# A nanobody against an ABC transporter ATP-binding protein

The target, an ABC transporter ATP-binding protein from Cytophagales (possibly one domain of it): MFRIELHQLGKRFNKEVIFKGLDYEFESGRSYALTGPNGSGKSTLLQIISGFTLPTDGKVKYSYNEREVEAENVFKHLAIATPYMELIEAFTLYELLDFHFKFRVPREGYSIDTVMETAYLSNARNKYVKNFSSGMKQRVKLALAFYSQSEIVLLDEPTTNLDRQGMDWYQEQLLTLGPCLTIIASNQQAEYEKCSNVLSISDYK

The starting nanobody: QVQLQESGGGLVQPGGSLRLSCAASGSTFGIQYMGWYRQPPGKQREWVATIQGKDITAYADSVKGRFAISRDNAKNTVYLQMNDLKPEDTAVYYCNALALLGSSWGQGTQVTVSS

The predicted pose of the binder on its target:
Amino acid sequence: MFRIELHQLGKRFNKEVIFKGLDYEFESGRSYALTGPNGSGKSTLLQIISGFTLPTDGKVKYSYNEREVEAENVFKHLAIATPYMELIEAFTLYELLDFHFKFRVPREGYSIDTVMETAYLSNARNKYVKNFSSGMKQRVKLALAFYSQSEIVLLDEPTTNLDRQGMDWYQEQLLTLGPCLTIIASNQQAEYEKCSNVLSISDYK
Amino acid sequence: QVQLQESGGGLVQPGGSLRLSCAASGSTFGIQYMGWYRQPPGKQREWVATIQGKDITAYADSVKGRFAISRDNAKNTVYLQMNDLKPEDTAVYYCNALALLGSSWGQGTQVTVSS
């Protein structure tokens, strides 16, 4: 059981306050939406939660099965999809998945082949990622997040560049994350309408 | 932002050894993977080795058993020990740091294996 606690969390860039005084708790088996307009700090907060960016004030506490997890070890427990993450474009899809799963365990019941099938990407098995459309790249990023075994799933604007079929697929795959601690940074209700909790960044300006 | 600088390349005879270094500067917090890629003359860049954390490693089949990747987190430096070098190992070797905000690449260091 994973828990993430935000204690009086604040972030500034130079003199611009992005948010301050944020107290909140995330726990396994629940889904959370981080909402607010573009530029409100949703991605910044998600980056702090993931351990990739330090807060200016306050702290983040991570616990796994009642034991504190150091921020430098949080990456072992999370899967993440963002529009700004990069894929290794010199790989084919198969090579990318093979590489990824050398470091991450596939979610139970999945193999490289079934990941491609479930993500509707089997026809691209031998296609180089550099030749993927933006929608295909986004779908791959989501597949890496959905089908890697993890305690924490972080999604930032997850349906960017997806068509309607991709949106429907995304919503179906979200239903498979029940035991995870899931956090979705979004300003589109369709991306987070199934979330049990909503955190509006605007409340902490 | 992570900035990467490779060093340790050079000319070496077949069967020789080289040790490449990649120094990371800037914020290294949150880097999940560091690794080495190479670009042989006239070919596409190919993966060589990756390290996750301190000691979880993976290697391309062509270098397994000859190359060893290691990391000194206190110095923010990743190393590639290359033994039993062969002419086909001739390439520009690039260091890579893979993180949430994207990947960072060094400028590359030339390794030439020739008599």

The site is largely hydrophobic. The nanobody's CDR1 lies against target F52 and F75, while CDR2 and framework W47 cover an aromatic patch of target F91, F99 and F103. CDR3 reaches target Q47, F52, I80 and Y84, with the acidic E86 alongside.

All structures and binding outcomes here are computer predictions, not measurements. Numbering runs sequentially along each chain, without an antibody scheme. Each mutant is built on the working design, the best so far, and compared with it.

## Around the binding loops

The first mutant combines G102F and S103Y in CDR3, and predicted binding deteriorates. Binder G102 only grazes target Y84 and E86, and S103 hydrogen-bonds to E86. The mutant cannot be placed reliably, so its contacts are unknown. Two added rings may crowd this stretch, but the starting sequence stays either way.

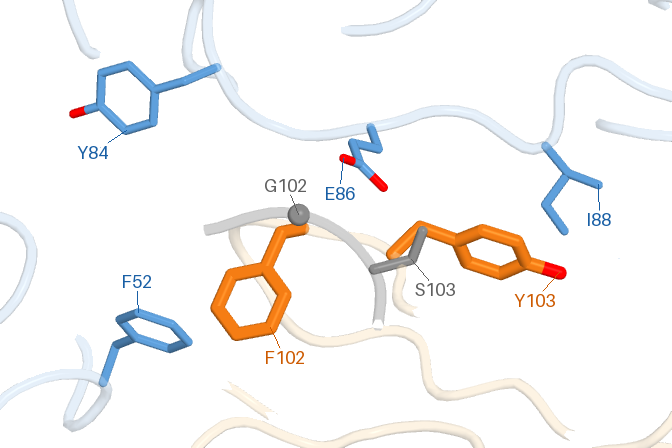
G102F and S103Y near target Y84 and E86, with old side chains in gray, new ones in orange and target residues in blue. In every panel, a dashed line is a polar contact in that particular model; the description keeps to bonds found in a majority of the models.

Q32R with T50R greatly weakens the predicted association. Binder Q32 in CDR1 rests against target F52 and F75, and T50 in CDR2 against target F99 and F103. Again the modelled pose is uncertain. Long, charged arginines are plausibly hard to bury on these phenylalanines, and neither is kept.

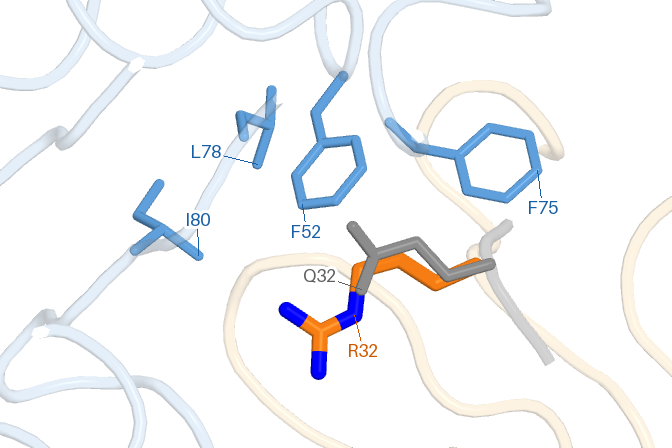
Q32R, laid onto the earlier design's pose, with target F52, F75, L78 and I80.

For L98Q with L100Y in CDR3, the computed call is much better. Q98 lies against target E86, which leucine only brushed. Y100 keeps leucine's contacts with target F52 and I80, trades Y84 for M85, and hydrogen-bonds through its backbone to target T82.

The nanobody also shifts, moving framework W47 off target F99 and onto I88 and A90. A broad ring on the hydrophobic surface and a polar amide beside the acid both make chemical sense, though their contributions cannot be separated. This pair becomes the working design.

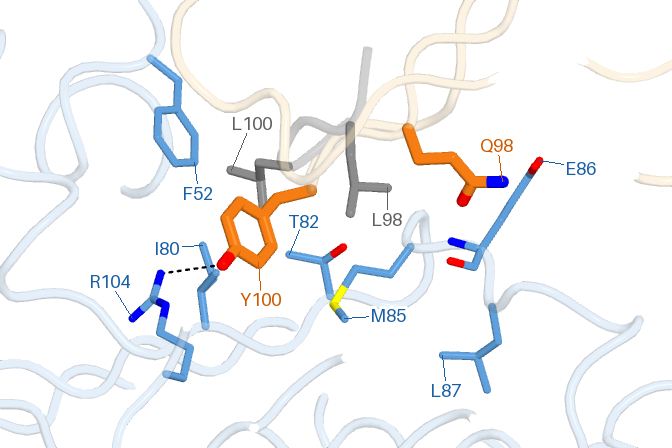
L100Y and L98Q with target F52, I80, T82, M85 and E86.

## CDR2 and the aromatic patch

T50Y with L101D leaves the modelled hold on the target far looser. Binder T50 now sits against target I88 and F99, whereas Y50 meets F99 and F103. The pose changes, and binder W47 gives up target I88 and A90. In CDR3, L101 contacts target Q47 and F52, but D101 merely skims Y84. Either the added bulk or the lost hydrophobic contact could be responsible, and both substitutions are dropped.

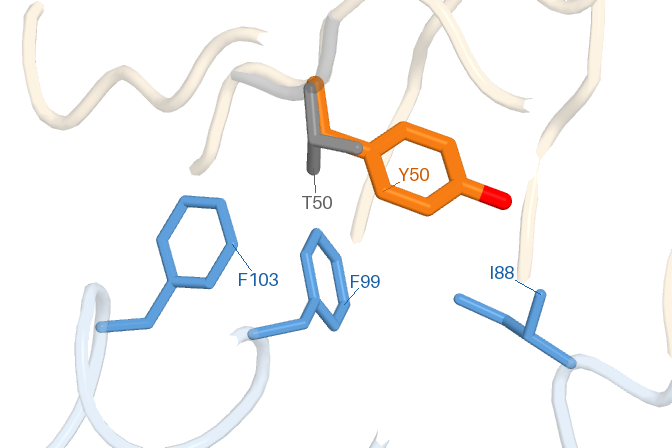
T50Y with target I88, F99 and F103, the old binder laid onto the new pose.

Applied alone, T50S is predicted to disfavor binding. Serine keeps the hydroxyl and lacks only a methyl group, yet it too exchanges target I88 for F103, and W47 again leaves I88 and A90. This suggests that threonine's small, branched shape helps seat the nanobody in a way that neither serine nor tyrosine reproduces. T50 stays.

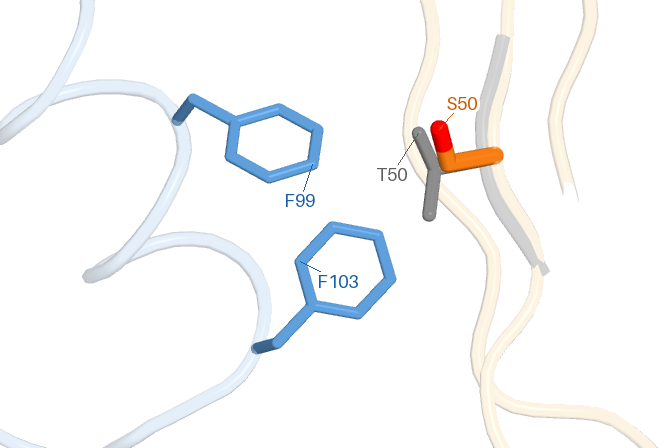
T50S with target F99 and F103, the old binder laid onto the new pose.

With F29L and T50A, predicted binding deteriorates sharply. In CDR1, F29 touches target F52 and E72, while L29 meets T53 instead. A50 repeats the move from target I88 to F103, with the same losses at W47. That fits a role for threonine's shape, but removing the CDR1 ring may cost something too. Neither substitution is kept.

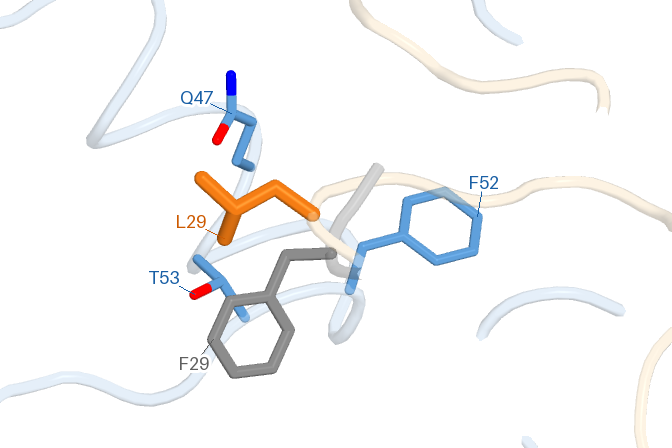
F29L with target Q47, F52 and T53, the old binder laid onto the new pose.

## CDR3, from target E86 to F52

S103D does not appreciably alter the predicted association. Serine's hydrogen bond to target E86 gives way to simple contact, even though this puts two acids together. The bond apparently contributes little, and the working design is unchanged.

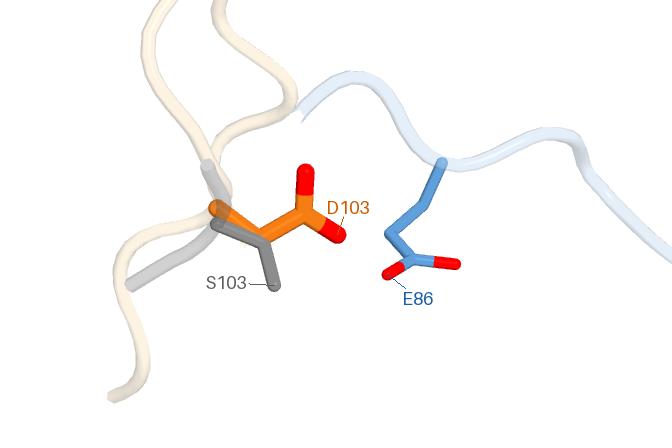
S103D beside target E86.

For S103P, the computed call is better. Proline also rests against target E86 without a hydrogen bond, and binder Q98 loses its contact with that residue. The contacts do not explain the gain, although proline's ring may stiffen CDR3 in a useful shape. P103 is carried forward.

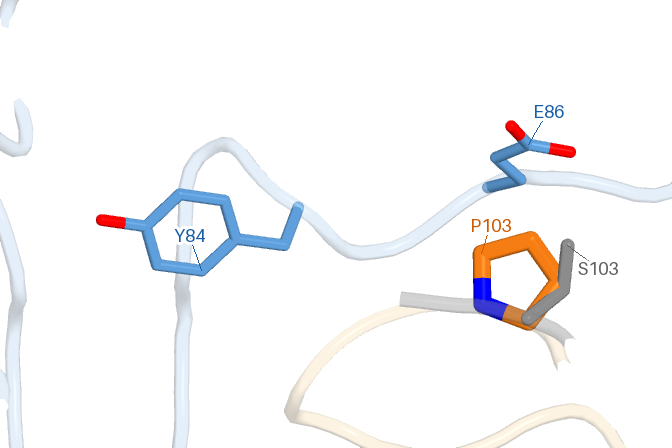
S103P with target Y84 and E86.

A99T with L101F makes the modelled hold tighter. Binder A99 hardly reaches target M85, whereas T99 lies against target F52. F101 retains leucine's contacts with target Q47 and F52 and adds T82. Meanwhile, binder F29 and Y100 let go of F52, and F29 picks up target F75. The larger side chains probably fill this part of the site more fully, and they join the working design together.

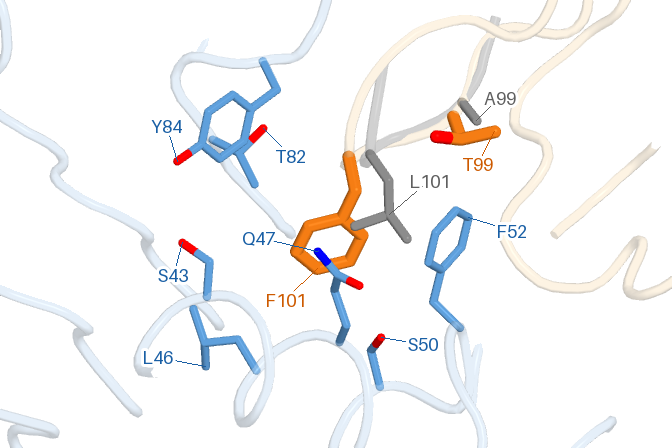
L101F and A99T with target Q47, F52, T82 and Y84.

## CDR1 and target F75

F29Y is binding-neutral in the prediction. Tyrosine keeps the contacts with target E72 and F75, adds S50, G51 and F52, and hydrogen-bonds to the backbone of S50 and F75. Those bonds may only repay the cost of taking a hydroxyl out of water. F29 remains.

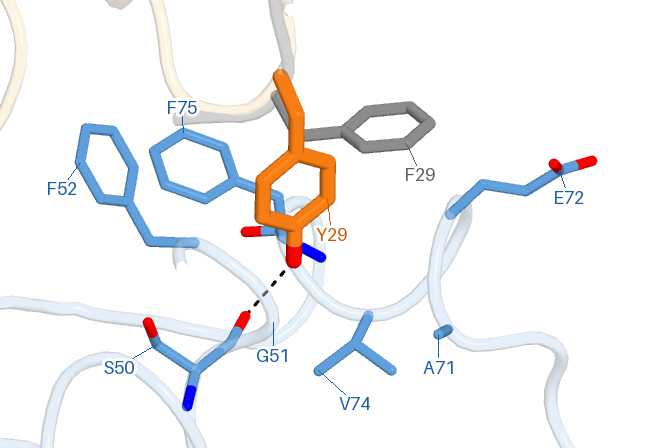
F29Y with target S50, G51, F52, E72 and F75.

## CDR2 and the CDR3 tip

With A58S and F101L, predicted binding deteriorates greatly. In CDR2, S58 meets target F91 and F99 just as alanine does, but brings a polar group to their rings. L101 keeps target Q47 while losing F52 and T82. Binder T99 also loses F52, and Y100 loses a hydrogen bond that it makes to target R104 in the working design.

New hydrogen bonds from binder Y33 and Q52 to the target backbone do not compensate. Thinner packing in CDR3 is a plausible cause, but serine may share the blame. Both substitutions are discarded.

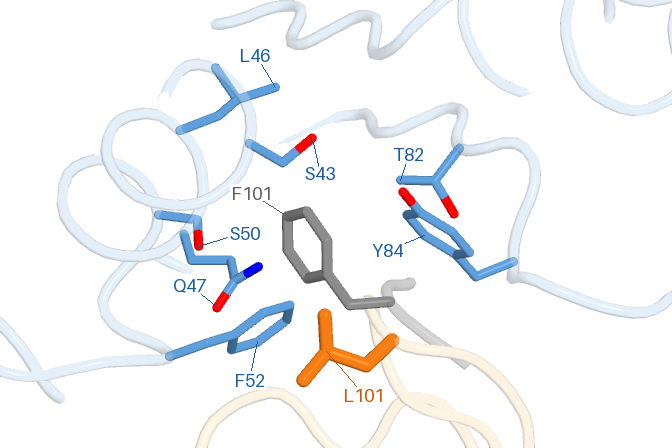
F101L with target Q47, F52, T82 and Y84.

G102D with P103L weakens the predicted association. Like glycine, D102 makes only glancing contact with target Y84, and L103 still touches target E86. Farther away, binder Y33 loses target F99 and F103, while Y33 and Q52 again bond to the target backbone. Replacing both glycine and proline may change the loop's preferred shape, so the local contacts probably tell only part of the story. The working design stands.

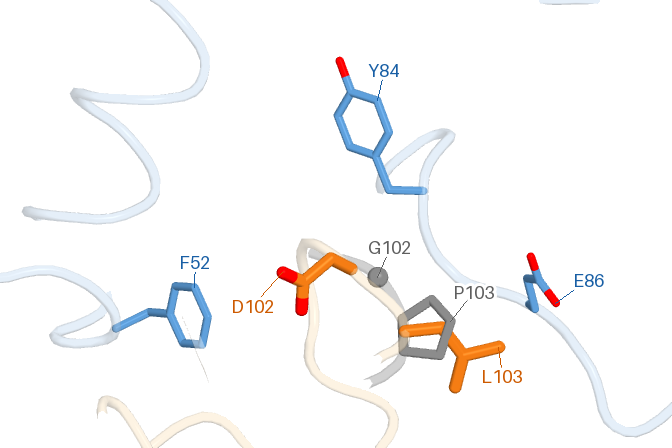
P103L and G102D with target Y84 and E86.

For Y100T with F101D, the computed call is worse. T100 keeps target I80 and the backbone bond to T82, and gains a hydrogen bond to target Q47, but loses M85 and R104. D101 only brushes target Q47 and Y84, giving up the ring's contacts with F52 and T82. Binder Y33 again leaves target F99 and F103. Small polar side chains seem a poor substitute for this pair of rings, which stays in place.

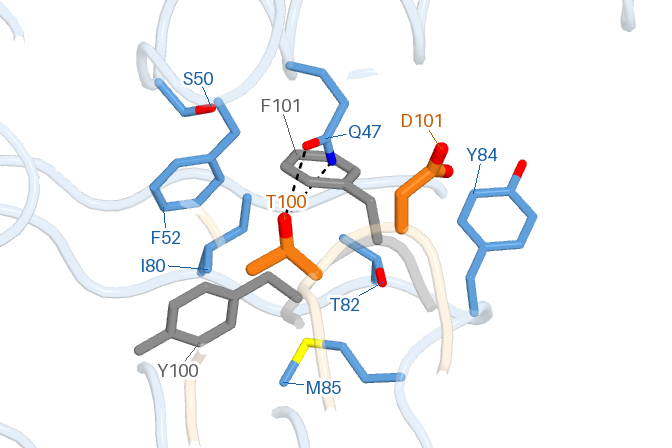
Y100T and F101D with target Q47, F52, I80, T82, Y84 and M85.

## CDR1 and the loop around target F52

G30W leaves the modelled hold about as it was. Glycine scarcely meets target F52 and F75, while tryptophan spreads across both and reaches S50, G51 and A71. There is evidently room for it, but the contacts do not explain why so much added surface brings no gain. G30 is retained.

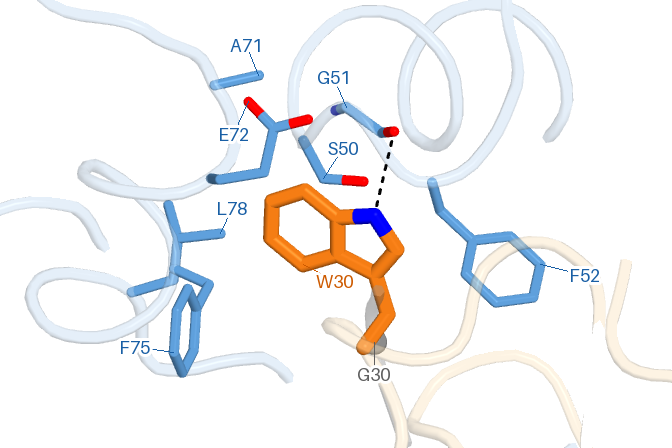
G30W with target S50, G51, F52, A71 and F75.

G30R with Q32L is also predicted to be binding-neutral. R30 lies against target F52 and hydrogen-bonds to the backbone of G51 and F52. Binder Q32 by now only skims target M85 and F103, whereas L32 settles against F75 and M85. Binder Q98 gains M85 as Y100 trades it for F75. These exchanges may simply balance out, and neither substitution is adopted.

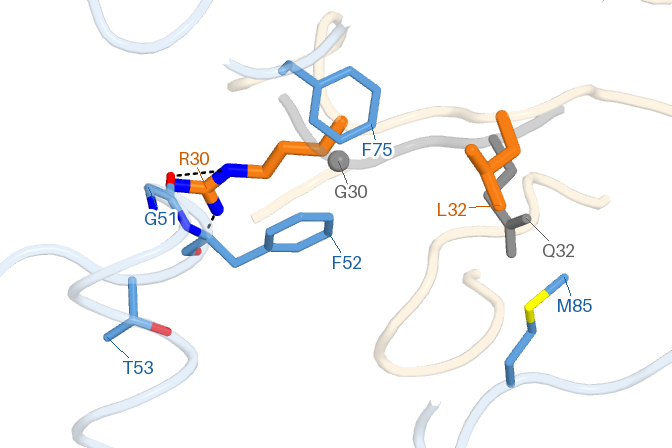
G30R and Q32L with target G51, F52, F75 and M85.

## The complex as a whole

The best design carries L98Q, A99T, L100Y, L101F and S103P, all in CDR3. It is predicted to bind far better than the starting nanobody, with a confidently modelled interface.

Its sequence: QVQLQESGGGLVQPGGSLRLSCAASGSTFGIQYMGWYRQPPGKQREWVATIQGKDITAYADSVKGRFAISRDNAKNTVYLQMNDLKPEDTAVYYCNAQTYFGPSWGQGTQVTVSS

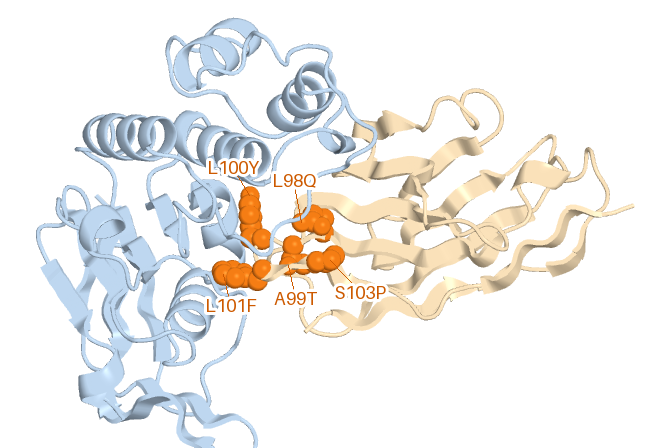
The final complex, with the target in pale blue, the binder in pale orange and side chains that differ from the start as orange spheres.

## What this target wants

The predictions favor aromatic side chains at the CDR3 tip. Binder Y100 covers target I80 and M85 and hydrogen-bonds to T82 and R104, while F101 covers target Q47, F52 and T82. Binder Q98 and T99 accompany them, although none of these four was tested alone. Beside target E86, proline at binder position 103 is favored over serine and its hydrogen bond.

Across target I88, A90, F91, F99 and F103, the modelled interface rests on binder Y33, W47, T50, Q52, I56 and A58. The clearest preference is for small, branched threonine at position 50, since every mutant replacing it fares worse. In CDR1, phenylalanine and tyrosine serve equally at position 29, and extra contacts from position 30 bring no predicted benefit.

The predictions discourage shrinking or charging the CDR3 rings, replacing binder G102 along with its neighbor at 103, and putting arginines at both 32 and 50, though all these warnings come from paired substitutions. They favor well-fitted hydrophobic packing and, probably, a well-shaped CDR3 over simply adding hydrogen bonds.